The surface covered by this nanobody lay mostly toward the C-terminal end of its target, a PD(D/E)XK endonuclease domain-containing protein from Aeromonas, and was made up of short helices and the loops around them. Every structure and binding effect described here was predicted by computation, not measured.

Target sequence: MDNRTIGDAGEYLVAFHLSRRGLSTALMNAGTKGVDILVTDDGKSVVSIQVKTSQGKSQPRQWMVGKHQPSPSANFFYVFCNIWEDLHSEPEMLVVPSDHVSRSVDWNAKVPLFKIQPEEKEKYQDNWNQILCCFSKQQD

Starting nanobody: DVQLQESGGGLVQAGGSLRLSCAASGSNSPFLAMGWWRQAPGKEREFVARITIYGATFLADSVKGRFTISIDSAENTLALQMNRLKPEDTAVYYCFALDTDIYWGQGTQVTVSS

Here is the predicted structure of the unmutated complex.
């Protein structure tokens, strides 16, 4: 699976998880820097998401985040995905606030990487409620 | 068992100020975020403000410049400073806290008379 197809799969997966939870999603064109998905419930409030997708086997997981340090916002999230080649394996999905990514990455490194710490994984894995609470939604 | 208790609501004239507080108990882990929602009679709940454990904030457009959200680390309480209040700010204000689940307070009434 090439890099474009892997990236598209991650974005569709994020959109799936948000849509099944009742949110409207719009996938941005490839030329839109820093935001892959816009999410809303009421058309007025918007959450921005950048998706980073990998297809790897090793732990601990890490992702390239690009050279540009984001301006953090409580309405801006990264979703880090790992999609296994085995279709019976559940993808890994980490919903991470942008201020955590901004402060935890060494932006001066040759390749800036987000690396998930074990303690953080429990907080962020499959934690869509971080986004839902922006819209007064919660899972039954 | 996480419990959230709001305080500081009341009746105020338009142009006035109130400070809401929310105390959290029953959790040994820090929350990822805390914030405020409100609900006016006959309306859906409306987002007001959120703050992350690292201090990033987001406020609804309708309250930007008038409301300030903060955490009082000495008292482990969330605060919402509401200035230049308008009649349309009249609502029950709910505190929320988030870890892997979302927790809600019971609400505190804010009434702004014109």
């Amino acid at each position: 699976m090439d890099n474009r197809t892997i990236g598209d799969a991650g974005e569709y997966l994020v959109a799936f998880h948000l849509s099944r939870r009742g949110l409207s999603t719009a996938l941005m064109n490839a030329g839109t820097k820093g935001v892959d998905i816009l999410v809303t419930d009421d058309g007025k409030s918007v959450v921005s998401i950048q998706v980073k997708t990998s297809q790897g086997k090793s732990q601990p997981r890490q992702w390239m985040v690009g050279k540009h340090q984001p301006s953090p916002s409580a309405n801006f999230f990264y979703v880090f995905c790992n999609i296994w080649e085995d279709l019976h394996s559940e993808p890994e999905m980490l919903v991470v606030p942008s201020d955590h990514v901004s402060r935890s990455v060494d932006w001066n490194a040759k390749v800036p990487l987000f690396k998930i710490q074990p303690e953080e994984k429990e907080k962020y894995q499959d934690n869509w409620n971080q986004i839902l609470c922006c819209f007064s939604k919660q899972q039954d | 068992d996480v419990q959230l208790q709001e305080s500081g609501g009341g009746l105020v004239q338009a142009g006035g100020s109130l400070r809401l507080s929310c105390a959290a108990s029953g959790s040994n882990s820090p929350f990822l975020a805390m914030g405020w929602w409100r609900q006016a009679p006959g309306k859906e709940r409306e987002f007001v403000a959120r703050i992350t454990i690292y201090g990033a904030t987001f406020l609804a457009d309708s309250v930007k410049g008038r409301f300030t959200i903060s955490i009082d680390s000495a008292e482990n309480t969330l605060a919402l400073q509401m200035n230049r209040l308008k009649p349309e700010d009249t609502a029950v204000y709910y505190c929320f806290a988030l870890d892997t689940d979302i927790y809600w307070g019971q609400g505190t009434q804010v009434t702004v008379s014109s």

Residues are numbered sequentially along each chain, not by an antibody scheme. Each variant was made from the best design so far, the parent.

The first variant, combining L98Y, D99T and I102L in CDR3, was likely a setback. In the parent, Leu98 lay against the target's Asn129 and Gln130, the binder's Asp99 made a backbone hydrogen bond to target Asn127, and Ile102 rested on target Asn129, Cys133 and Gln138. The variant could not be placed reliably, and no single change could be blamed.

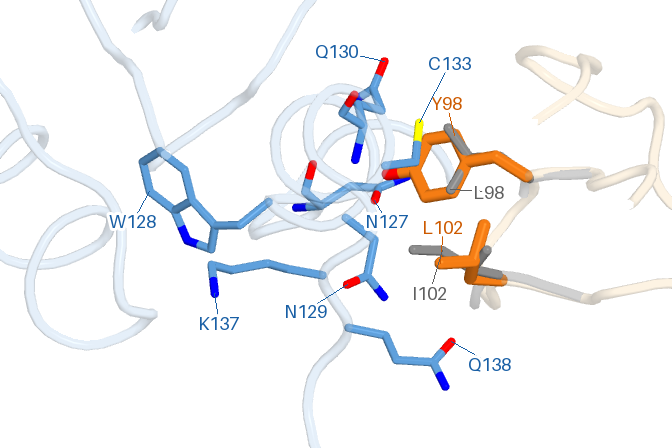
L98Y and I102L laid onto the parent's pose near target Asn129, Gln130, Cys133 and Gln138, with old side chains gray, new ones orange and target residues blue. Throughout, dashed lines are the polar contacts of just the one model drawn; the discussion ignores those that don't recur across predictions.

With T57I in CDR2, the modelled association seemed to deteriorate. Thr57 had only grazed the target's Ala74, and the isoleucine variant had no dependable pose. So marginal a contact did not explain the loss.

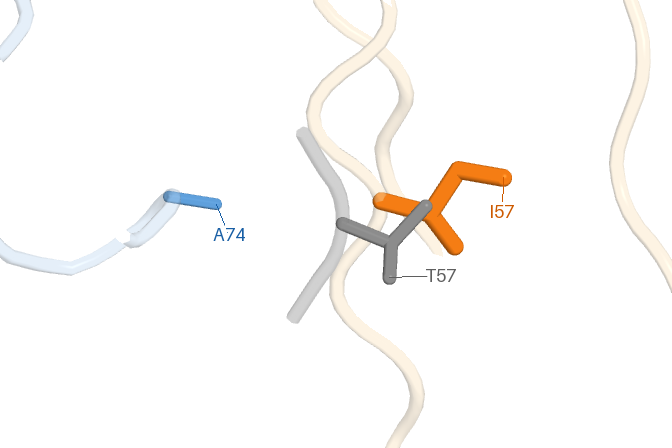
T57I beside target Ala74.

When F58K went into CDR2, predicted affinity fell. Phe58 had leaned on the target's loop residues Ala74 and Asn75, and with lysine the binding mode became uncertain. A long, charged side chain may have been a poor match for this uncharged spot.

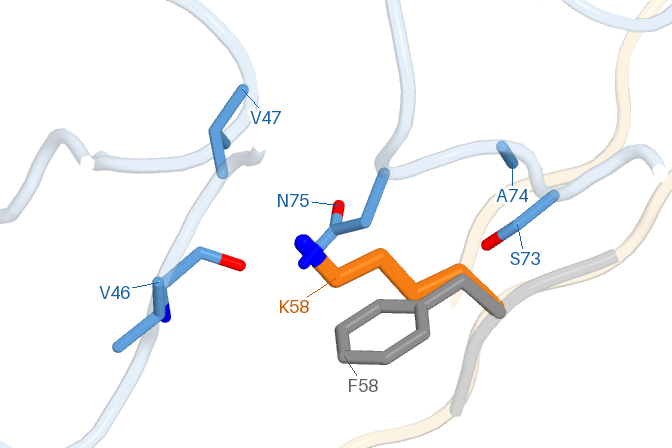
F58K laid onto the parent's pose near target Ser73, Ala74 and Asn75.

By the model's reckoning, the Y54W variant was a weaker binder than the parent. Tyr54 of CDR2 had lain along the target helix bearing Asp99, His100 and Arg103, hydrogen bonding to His100. Tryptophan gave no clear pose, perhaps because it is bulkier and lacks the hydroxyl.

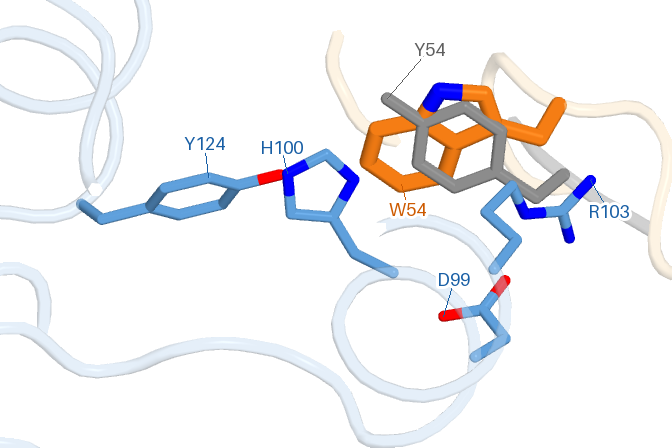
Y54W with target Asp99, His100, Arg103 and Tyr124.

L32D, in CDR1, was a likely improvement. Leu32 had offered only nonpolar contact to the target's Lys123, Tyr124 and Gln130. Aspartate formed a salt bridge with Lys123 and hydrogen bonds to Tyr124 and Gln130, suggesting that this polar patch favored a carboxylate. Elsewhere, framework Phe47 reached target Cys134 and Ser136, while Thr100 lost its backbone hydrogen bond to target Asn129. This variant became the parent.

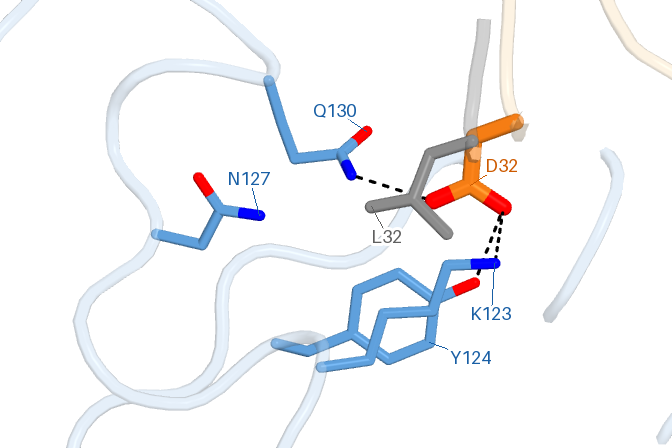
L32D among target Lys123, Tyr124, Asn127 and Gln130.

With I102Q, the computed association deteriorated sharply. Ile102 had covered the target's Cys133 and the flanking Asn129 and Gln138, whereas the glutamine variant found no settled position. A polar amide was probably a poor substitute for that hydrophobic cover.

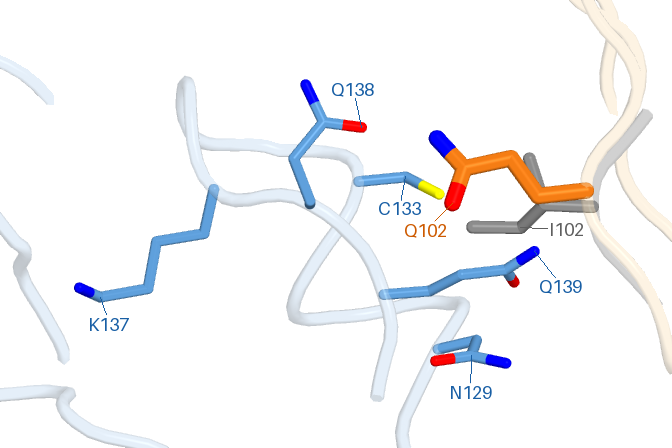
I102Q near target Asn129, Cys133 and Gln138.

When F96L was put into CDR3, predicted affinity held about level. The phenylalanine ring had pressed against target Cys133, which leucine scarcely reached. Thr100 regained its bond to target Asn129 and Phe47 lost its new contacts, so the shifts may have offset each other. The parent kept Phe96.

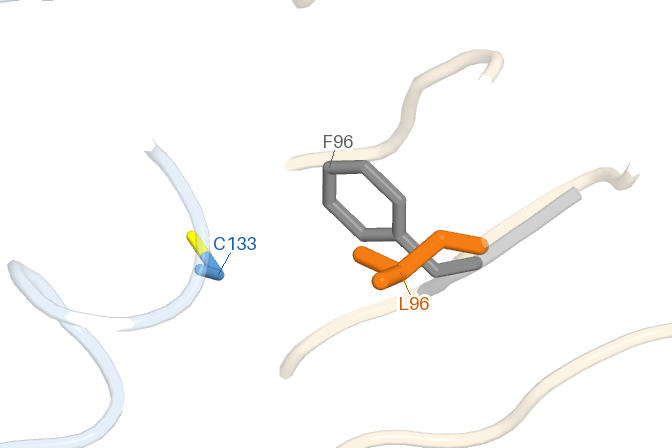
F96L next to target Cys133.

The model rated the variant with L98V and T100I a stronger binder than the parent. Valine kept leucine's contacts with target Asn129 and Gln130 but drew back from Cys133. Thr100 had merely brushed target Glu122, Lys123 and Asn127, while isoleucine settled against Lys123, plausibly along the hydrocarbon part of its side chain. Asp32 also sat closer to target Gln130. The two changes could not be credited separately, and both were carried forward.

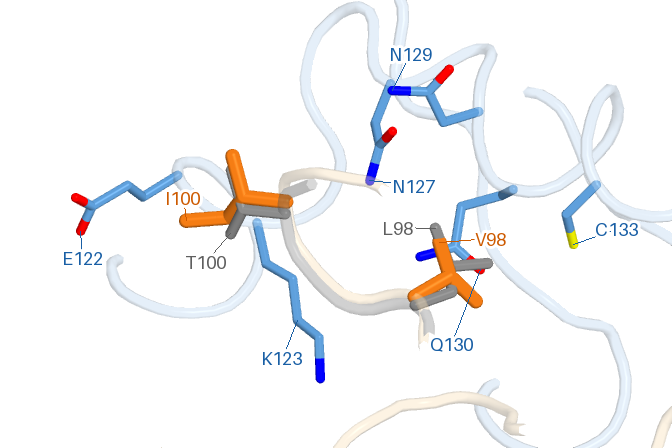
L98V and T100I with target Glu122, Lys123, Asn129, Gln130 and Cys133.

D32M was likely a large setback. Asp32 had been nestled among the target's Pro97, Lys123, Tyr124 and Gln130, and methionine could reproduce neither its salt bridge nor its hydrogen bonds. No reliable pose emerged. Together with the earlier leucine, this argued that the site needed polar pairing more than nonpolar bulk.

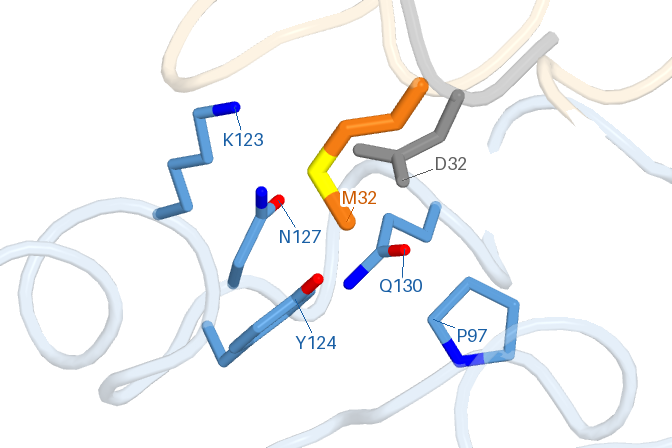
D32M among target Pro97, Lys123, Tyr124 and Gln130.

With I100V, the modelled association seemed to hold. Valine still met target Lys123 and added a backbone hydrogen bond to Asn129, while the binder's Val98 reached target Cys133. Either branched hydrophobic residue apparently served here, and Ile100 stayed.

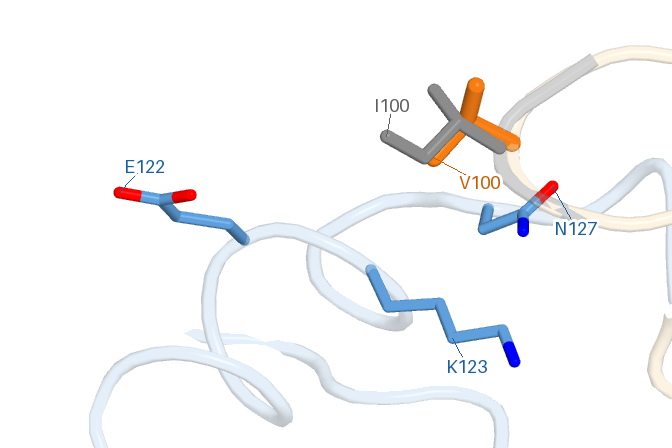
I100V near target Glu122, Lys123 and Asn127.

When F58A was introduced, predicted affinity rose. Phe58 had rested on target Asn75, and alanine hardly reached that residue or Ala74. However, the binder's Arg50 gained a hydrogen bond to Asn75, and Val98 contacted target Cys133. Removing the ring may have let arginine approach the loop, room that the long lysine tried earlier would not have offered. Ala58 was carried forward.

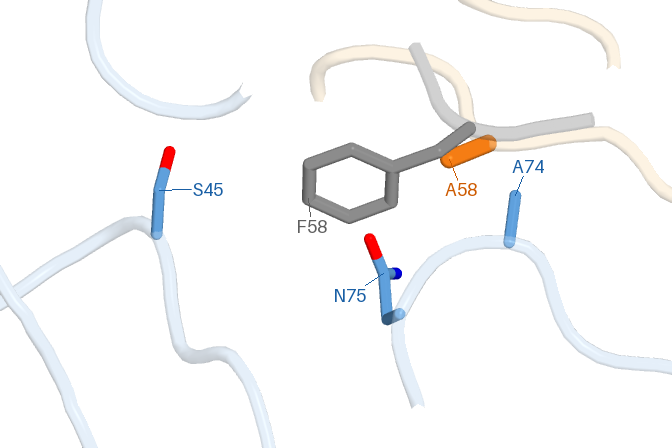
F58A near target Ser45, Ala74 and Asn75.

By the model's reckoning, I102Q on this newer parent gave a far weaker binder. Isoleucine's fit against target Asn129, Cys133 and Gln138 again gave way to an uncertain pose, so the intervening changes had not made glutamine tolerable.

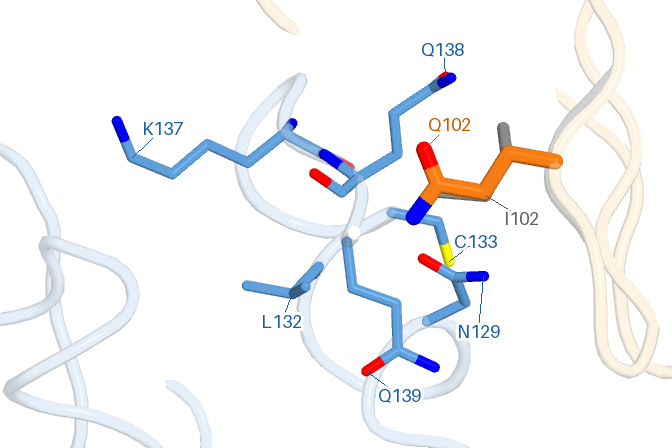
I102Q laid onto the parent's pose near target Asn129, Leu132, Cys133 and Gln138.

Pairing A56L with I102Q was likely a major setback. Leu56 in CDR2 kept alanine's contacts with target Pro72 and Ser73 and extended to the target's Asp99. This time Gln102 could be placed: it retained isoleucine's neighbors and hydrogen bonded to target Asn129 and the backbone of Lys137. Given its showing alone, glutamine was the likelier cause, and its new bonds perhaps failed to repay the cost of taking an amide out of water.

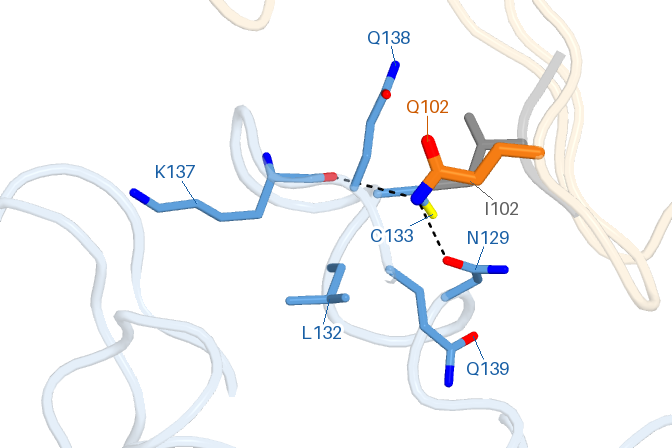
I102Q with target Asn129, Cys133, Lys137 and Gln138.

With D101R in CDR3, the computed association seemed to deteriorate badly. Asp101 had made only glancing contact with target Asn129, and the arginine variant could not be positioned with confidence. The contacts did not account for this, though reversing the charge might have disturbed the loop.

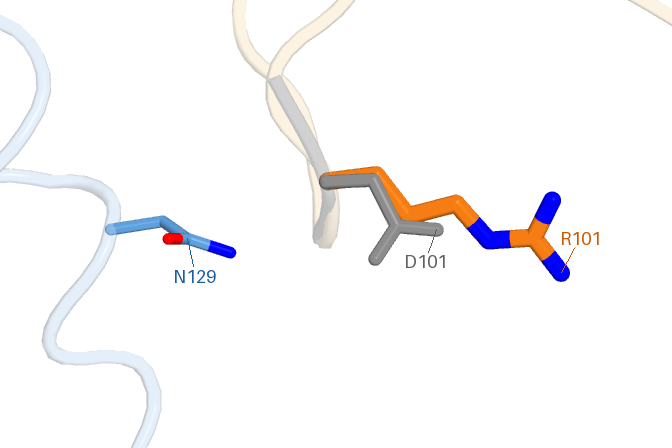
D101R laid onto the parent's pose beside target Asn129.

When N28I, P30R and A56L went in together, predicted affinity rose. In CDR1, position 28 had no lasting target contact before or after, and Arg30 kept proline's backbone hydrogen bond to target Lys123. Leu56 again spanned target Pro72, Ser73 and Asp99, and the binder's Thr52 also closed against that aspartate. Fuller packing was a plausible reason for the gain, but no variant isolated A56L. All three changes were kept.

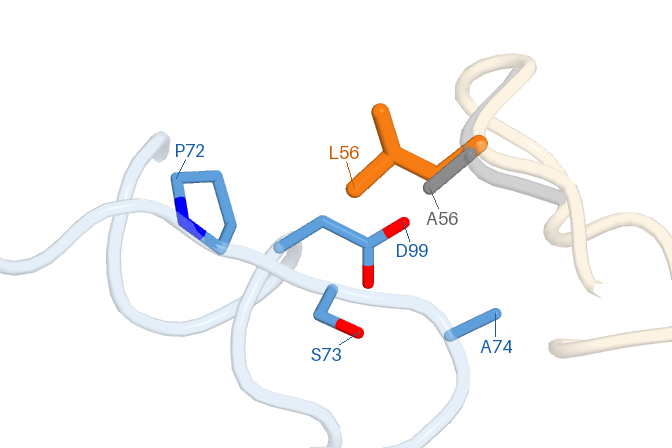
A56L with target Pro72, Ser73, Ala74 and Asp99.

The model judged the variant with Y54N, A58L and I100Q a much weaker binder than the parent. Asn54 hydrogen bonded to the target's Asp99 and still met Arg103, but lost tyrosine's hold on His100. Leu58 moved against target Asn75, and Arg50 lost its bond to that residue, consistent with crowding. Gln100 kept isoleucine's contacts with target Lys123 and Asn129. The first two changes offered the clearer explanations, though none was tested alone.

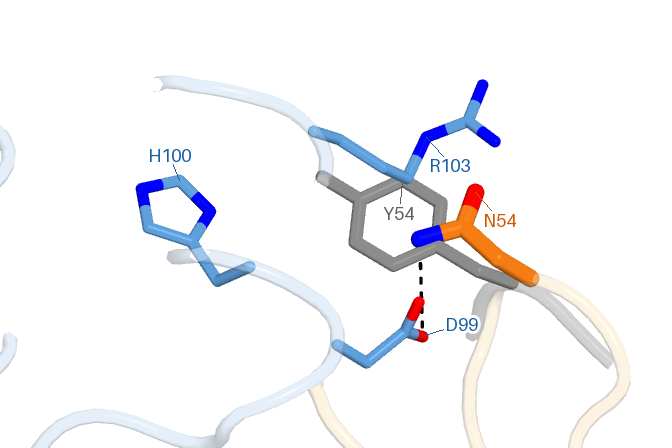
Y54N with target Asp99, His100 and Arg103.

The best design overall carried N28I, P30R, L32D, A56L, F58A, L98V and T100I. It was predicted to bind far better than the starting nanobody, with a confidently modelled interface.

Final nanobody: DVQLQESGGGLVQAGGSLRLSCAASGSISRFDAMGWWRQAPGKEREFVARITIYGLTALADSVKGRFTISIDSAENTLALQMNRLKPEDTAVYYCFAVDIDIYWGQGTQVTVSS

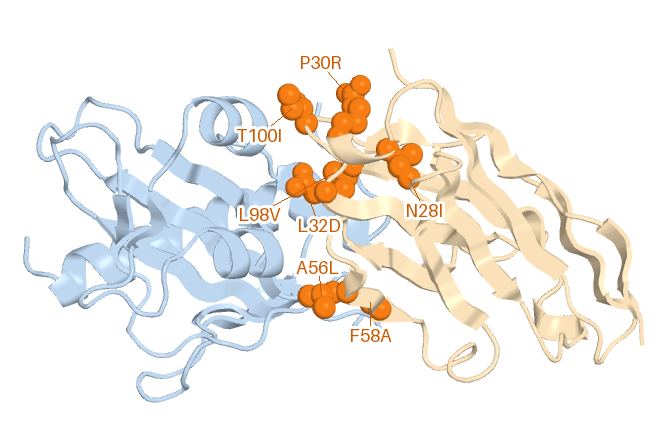
The final complex, with the target pale blue, the binder pale orange and the side chains that differ from the start as orange spheres.

For this target, the predictions favored a carboxylate at binder position 32, paired with the target's Lys123, Tyr124 and Gln130, and hydrophobic cover around target Cys133 and Cys134. That cover came from Ile102, Val98, Phe96 and framework Trp37, with leucine tolerated at 96. Isoleucine or valine suited position 100, against target Lys123, while the CDR3 backbone bonded to target residues including Asn127 and Asn129.

In CDR2, they favored Tyr54 against target His100 and a small residue at 58, leaving Arg50 free to bond to target Asn75. Thr52 hydrogen bonded to the target's Asp99, and Leu56 fitted beside it, although leucine's own contribution remained unresolved. The choices to avoid were nonpolar residues at 32, glutamine at 102, tryptophan at 54, lysine at 58, isoleucine at 57 and arginine at 101. The last two showed that a position with almost no target contact was not necessarily free to change.